Researcher: The target is a response regulator transcription factor from the FCB group, possibly just one domain of it: MERSTKITSTESGILQLLQKGFSNKKISKETGVTINTVKYHLKQIYKKLHAHNRVEAINKFKDINSKPHTQ

The starting binder is an antibody Fv: VH: QVQLTESGPGLVAPSQSLSITCTVSGFSLTSYEVHWVRQPPGKGLEWLVVIFESGSAAYNSALKSRLSISKDNSKSQVFLKMNSLQTDDTAMYYCARENYFDYWGQGTTLTVSS VL: DIELTQSPATLSVTPGDSVSLSCRASQSVDNELHWYQQKSHESPRLLIKYATTRMSGIPSRFSGSGSGTDFTLSINSVETEDFGMYFCQQSDDMPFTFGGGTKLEIK

Co-folded model of the target and the binder:
Amino acid sequence: MERSTKITSTESGILQLLQKGFSNKKISKETGVTINTVKYHLKQIYKKLHAHNRVEAINKFKDINSKPHTQ
Amino acid sequence: QVQLTESGPGLVAPSQSLSITCTVSGFSLTSYEVHWVRQPPGKGLEWLVVIFESGSAAYNSALKSRLSISKDNSKSQVFLKMNSLQTDDTAMYYCARENYFDYWGQGTTLTVSS
Amino acid sequence: DIELTQSPATLSVTPGDSVSLSCRASQSVDNELHWYQQKSHESPRLLIKYATTRMSGIPSRFSGSGSGTDFTLSINSVETEDFGMYFCQQSDDMPFTFGGGTKLEIK
């Protein structure tokens, strides 16, 4: 059931929490889903952004949402 | 006490569809993910699919076109459907809890034969 | 897909021997590696989760070690009830995958 390479609203919400430096446990608490569900979404986000780690994913997400580098 | 129990049709002809049910007790499907894993006779284990507590699902890409998973949280049931069955789909089908499979059902045998 | 390679395929030992079972991953799975025992006509039983954490009720002669790509299940002083199949499984990336297994049998 491969769907889309587009970041979903759920994935965007998790990325925003990731940008705040939240751990997987804290993201789980904030979103009300299990840590395993958070880990799954992060893996999908990394694949969609062609990122290898959370720092790279955050940087690529910022680039998508902004034209100026002042972000 | 945590229990998972699979039930299915047993014998199915090729090209037909499989529906099997995992009934759980001792935990809530709103708190735990459930996976399906199969094992052909005398062979190794193959992961098929997960349904997360949230209702999101993830499928083994090798089987993605033939599988669907759903659940009914109020009935404590998880449903696996597989289309276009072939003889190499003959296996024991298990449901299991968590990503490290701390609890397994006893399994249900599916035989695909003419 | 992350391939898990278990070796050896078969271990023939006498009760009392100590053994090590290997599981190698084609890429790092960090500590997301779990070990199962399966006896004939039974469901798998989780022995070790997250490479090193022994499950409640599993005898202390079982231990797990390793991280990344190389993992070992050790059984110190094999007992007759330990004979059977042993599988590793990774939960780092989907699809989750299992090793081909190691058969532990009496010599």

How does it sit?

Modeller: Every structure and change in binding here is computed, not measured. Binder residues carry H: or L: for heavy or light chain, target residues have no prefix, and numbering is sequential along each chain.

The Fv covers a helical stretch from I35 to K47 and the loop before it. H:E53 hydrogen-bonds to T34 and T37, while H:E33 and H:E98 bond to N36. H:F52, H:A58 and L:M94 lie against Y40. L:E32, L:D92 and L:D93 form salt bridges with K39, K43 and K47, respectively.

Researcher: The first round swaps D to S at position L:93, the partner of K47. Verdict?

Modeller: Predicted to be detrimental, with no reliable pose. Serine is uncharged, so losing the salt bridge is the likely cost.

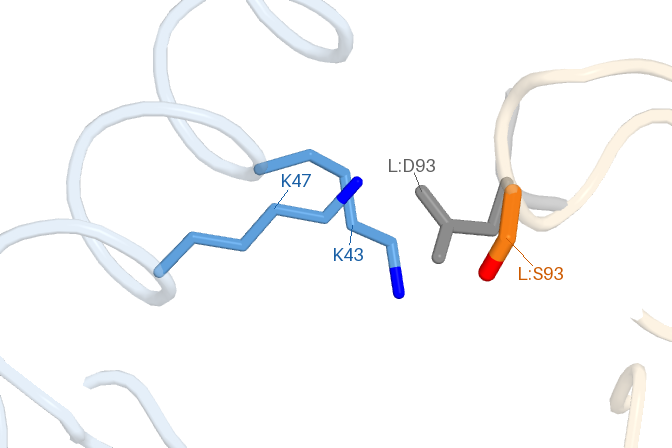
D to S at L:93 overlaid on the parent's pose near K43 and K47, with the old side chain gray, the new one orange and target residues blue. These views use one predicted model apiece and draw its polar contacts as dashes; the discussion ignores those that don't recur across predictions.

Researcher: Next come S to D at H:31, which grazes T34, E to Y at H:98, which bonds to N36, and D to Q at L:93. What happens to binding?

Modeller: It probably deteriorates, and the placement is uncertain. Removing the charge facing K47 may contribute, but the three swaps can't be separated.

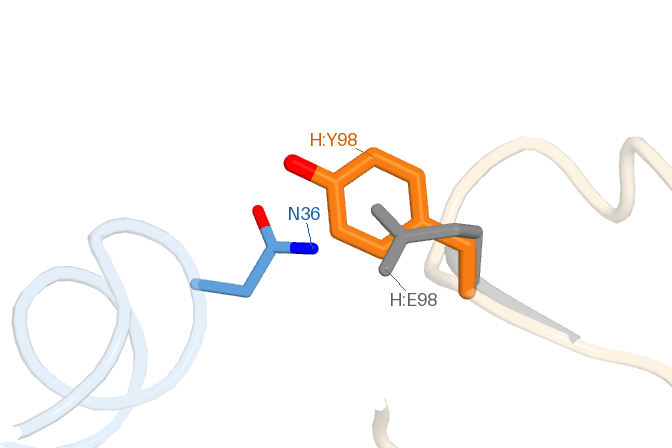
E to Y at H:98 overlaid on the parent's pose beside N36.

Researcher: Take F to W at H:52, A to P at H:57 and Y to S at H:59. The phenylalanine rests on T37 and Y40, the alanine brushes Y40, and the tyrosine has no lasting contact. Do they improve binding?

Modeller: No, predicted binding is worse, without a trustworthy pose. Tryptophan could crowd the site or proline could distort CDR-H2, though no swap is isolated.

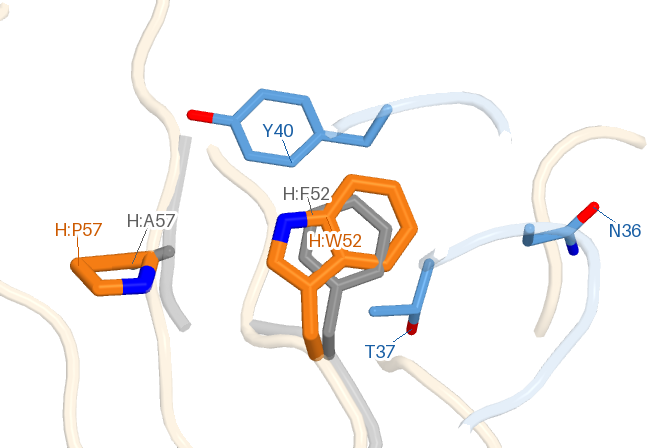
F to W at H:52 and A to P at H:57 overlaid on the parent's pose near N36, T37 and Y40.

Researcher: H:S56 only just reaches H41. With S to L there, should binding hold, rise or fall?

Modeller: It is likely to rise, and this becomes the parent. Leucine packs against Y40, and H:F52 gains contact with N36. The larger hydrocarbon side chain probably buries more of the tyrosine ring.

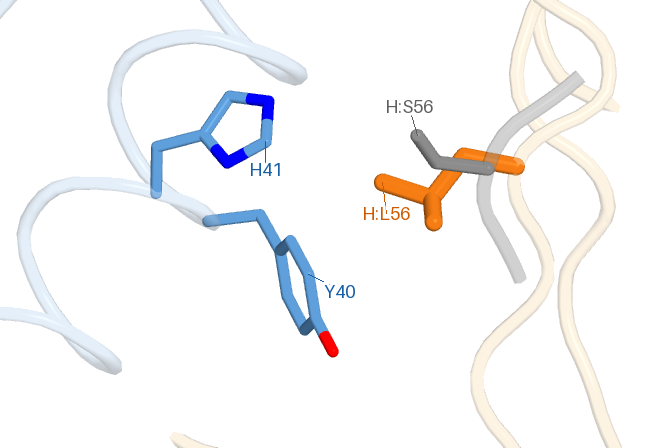
S to L at H:56 with Y40 and H41.

Researcher: I only have budget for improvements. Does D to G at L:93, opposite K47, qualify?

Modeller: It doesn't; predicted binding drops sharply and no clear pose emerges. Glycine offers the lysine no charge and may also loosen CDR-L3.

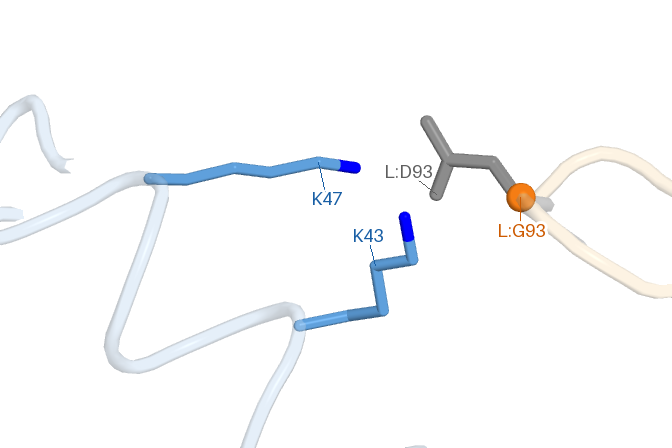
D to G at L:93 overlaid on the parent's pose near K43 and K47.

Researcher: H:F52 now lies against N36, T37 and Y40. Verdict on F to N?

Modeller: Strongly detrimental in the prediction, with the placement unresolved. A small polar amide probably cannot replace the ring's broad packing surface.

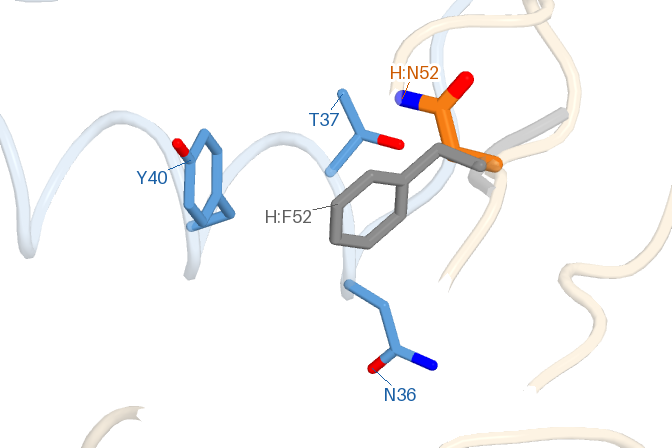
F to N at H:52 overlaid on the parent's pose near N36, T37 and Y40.

Researcher: What happens with F to Y at that same position, E to P at H:53, which bonds to T34 and T37, and Y to V at L:50, which skims N36 and K39?

Modeller: Binding probably deteriorates badly, and there is no dependable pose. Proline cannot supply glutamate's hydrogen bonds, but the other swaps may matter too.

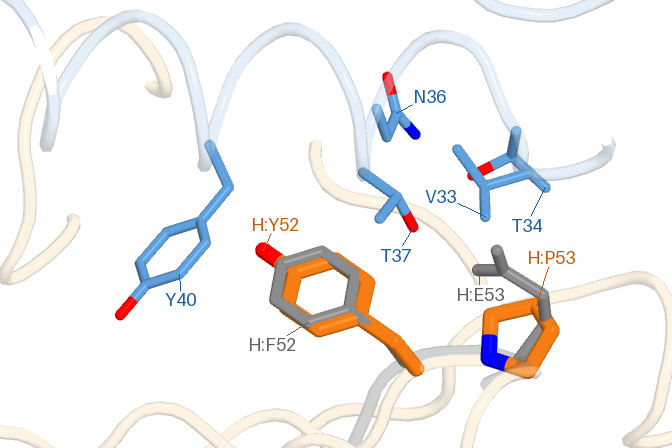
F to Y at H:52 and E to P at H:53 overlaid on the parent's pose near T34, T37 and Y40.

Researcher: Does E to N alone at H:53, facing those two threonines, help?

Modeller: No, computed binding is much worse and the pose is uncertain. A neutral amide probably accepts hydrogen bonds from the hydroxyls and T34's backbone less well than a carboxylate.

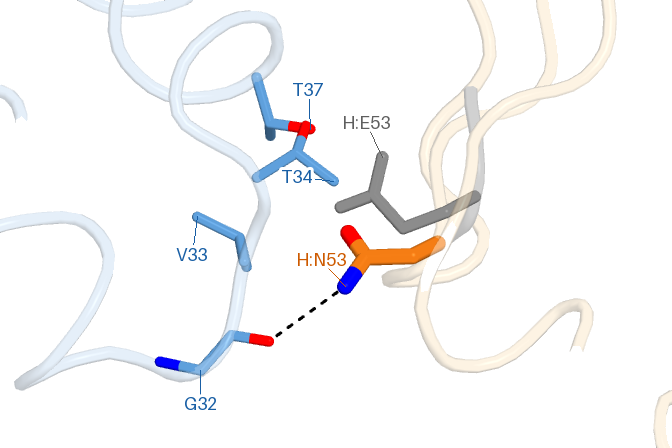
E to N at H:53 with V33, T34 and T37.

Researcher: What do you expect from D to N at L:93, K47's partner?

Modeller: It is likely to lose a lot of binding, with no convincing pose. Asparagine nearly matches aspartate in shape, which points to charge as what serine, glycine and asparagine all lack.

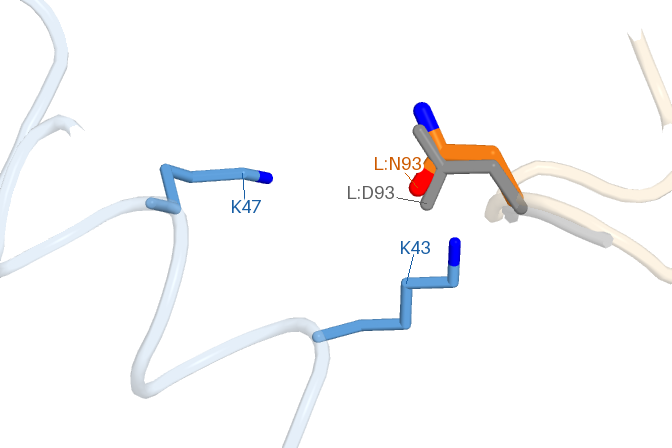
D to N at L:93 with K43 and K47.

Researcher: H:S54 has no consistent target contact. Does S to D earn a place in the budget?

Modeller: It doesn't; predicted binding falls steeply and the placement is unreliable. The contacts don't explain why.

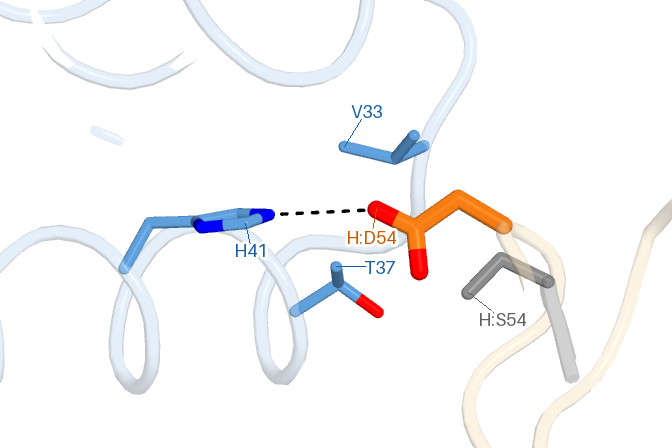
S to D at H:54 with V33, T37 and H41.

Researcher: H:E98 hydrogen-bonds to N36. Verdict on E to W?

Modeller: Predicted to be highly beneficial, so it joins H:L56 in the parent. Tryptophan packs across T34, I35 and N36, and neighbouring H:N99 gains a hydrogen bond to N36. The broad ring probably buries the start of the helix while N36 still has polar partners.

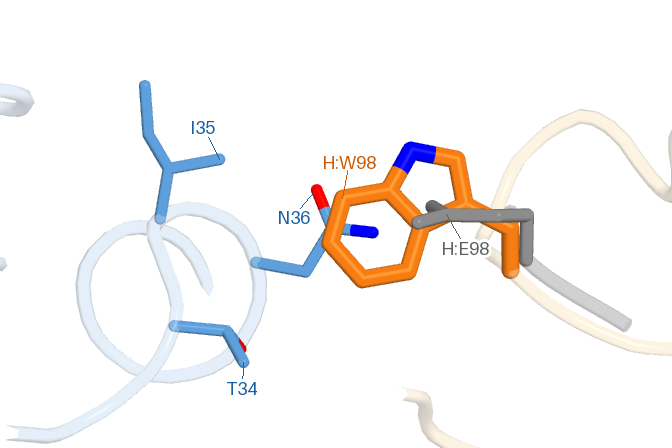
E to W at H:98 with T34, I35 and N36.

Researcher: L:D92 pairs with K43. What happens with D to R?

Modeller: Binding probably deteriorates severely, and no firm pose is found. Arginine presumably turns attraction into repulsion on this lysine-rich face.

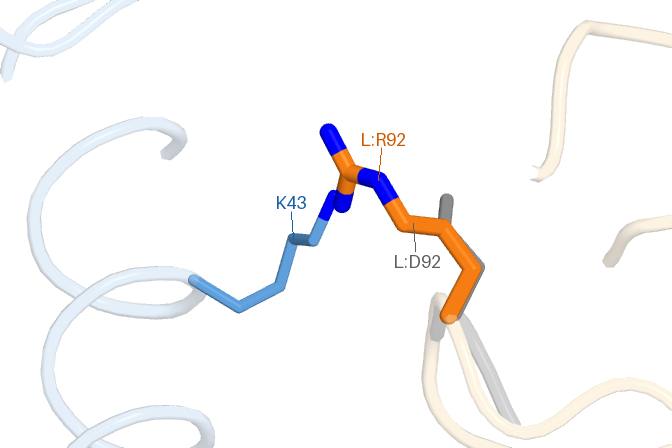
D to R at L:92 overlaid on the parent's pose beside K43.

Researcher: L:E32 pairs with K39. Does E to Q bind better?

Modeller: No, far worse in the prediction, and its placement is unclear. Glutamine keeps the length but drops the charge, suggesting that the salt bridge itself matters.

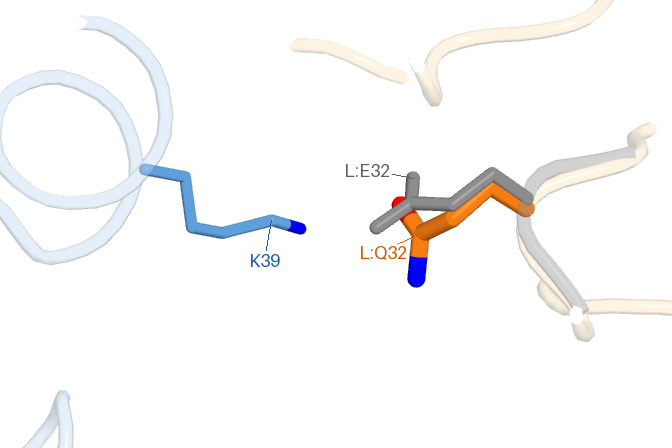
E to Q at L:32 overlaid on the parent's pose beside K39.

Researcher: Consider S to N at H:31, which grazes T34, with S to D at H:54 and A to T at H:57, neither now in steady contact. Keep, gain or lose?

Modeller: Likely to keep about the same binding, so the parent stays. H:N31 still grazes T34, H:D54 brushes V33 and T37, and H:T57 brushes Y40. Such glancing contacts probably add little.

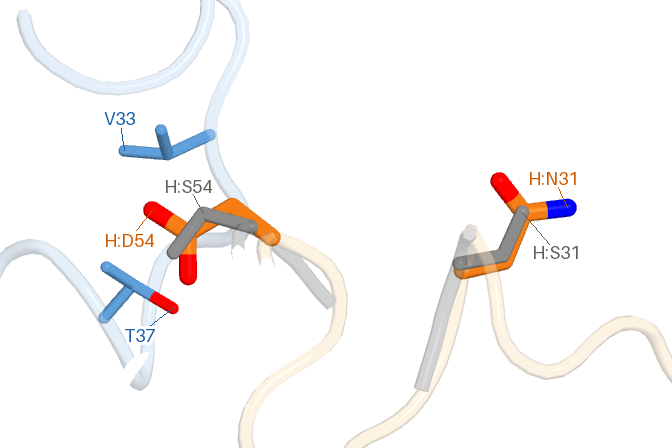
S to N at H:31 and S to D at H:54 with V33 and T37.

Researcher: Does S to D at H:54 qualify alone, replacing that non-contacting serine in the present parent?

Modeller: It doesn't; predicted binding is flat. Aspartate lightly touches V33 and T37, while H:F52 loses its packing on N36. The same swap was very costly before H:W98 arrived, so the tryptophan may make the interface more tolerant.

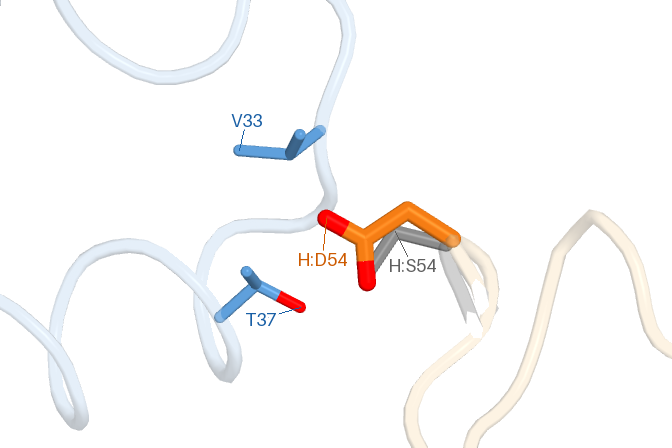
S to D at H:54 with V33 and T37.

Researcher: H:E53 now packs against V33 and T34 as well as bonding to both threonines. Verdict on E to G?

Modeller: Predicted to be very detrimental, with no settled pose. Without a side chain, both the packing and the carboxylate's bonds presumably go.

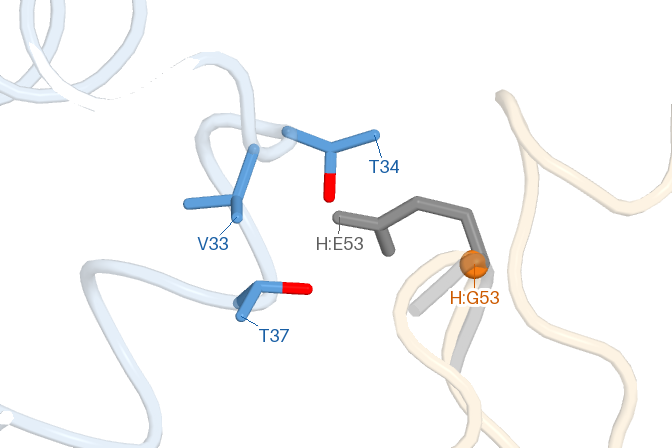
E to G at H:53 overlaid on the parent's pose near V33, T34 and T37.

Researcher: H:W98 spans T34, I35 and N36. What happens with W to Y?

Modeller: Binding probably deteriorates. Tyrosine packs only against N36, and the hydrogen bonds from H:N99 to N36 and L:Y50 to K39 disappear. A single ring seems too small to cover this patch.

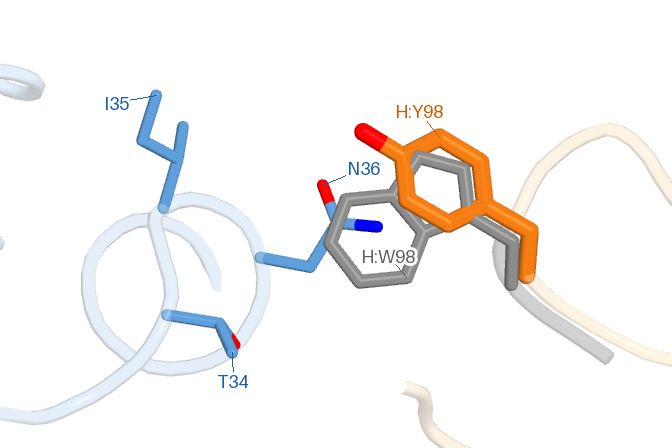
W to Y at H:98 with T34, I35 and N36.

Researcher: Take S to N at H:31, beside T34, E to D at H:53, on the threonines, and M to S at L:94, which rests on Y40. Do they improve binding?

Modeller: Yes, predicted binding goes up, and all three are kept. H:N31 still only grazes T34. H:D53 retains the packing and the bonds to T37 and T34's backbone, but loses the one to T34's side chain. L:S94 lightly touches Y40, Q44 and K47. Keeping a carboxylate probably preserves the grip at H:53, but the contacts don't explain the gain, and no single swap can take credit.

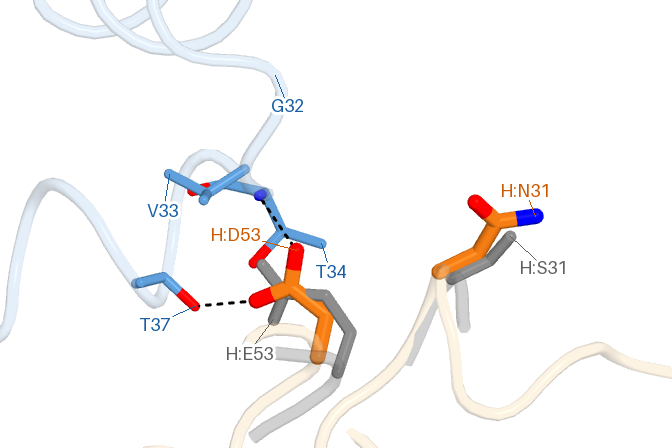
E to D at H:53 and S to N at H:31 with V33, T34 and T37.

Researcher: Which design is best overall?

Modeller: That one, carrying H:N31, H:D53, H:L56, H:W98 and L:S94. It has a confidently modelled interface and is predicted to bind far better than the start: VH: QVQLTESGPGLVAPSQSLSITCTVSGFSLTNYEVHWVRQPPGKGLEWLVVIFDSGLAAYNSALKSRLSISKDNSKSQVFLKMNSLQTDDTAMYYCARWNYFDYWGQGTTLTVSS VL: DIELTQSPATLSVTPGDSVSLSCRASQSVDNELHWYQQKSHESPRLLIKYATTRMSGIPSRFSGSGSGTDFTLSINSVETEDFGMYFCQQSDDSPFTFGGGTKLEIK

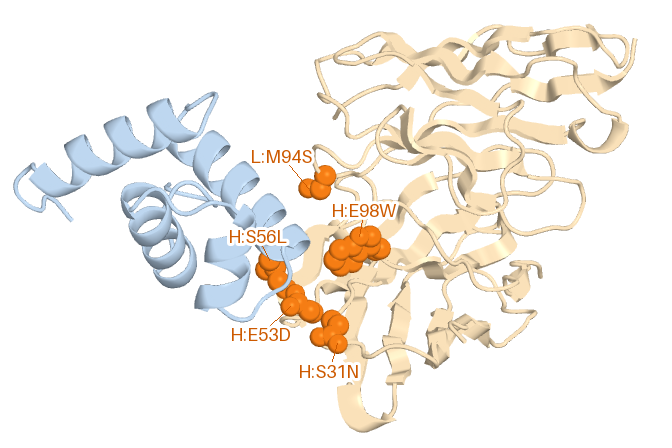
The whole final complex, with the target pale blue, the binder pale orange and side chains that differ from the start as orange spheres.

Researcher: So what does this target want from a binder?

Modeller: The predictions favor acids at L:32, L:92 and L:93, facing K39, K43 and K47, and a carboxylate at H:53 for T34 and T37. They favor tryptophan at H:98 across T34 to N36, with H:E33 and H:N99 hydrogen-bonding to N36. Around Y40 they favor nonpolar packing from phenylalanine at H:52 and leucine at H:56, alongside H:A58.

They argue against neutralizing or reversing those acids, even with a similarly shaped amide, and against shrinking the rings at H:52 and H:98. An added acid at the periphery, as at H:54, brings no predicted gain.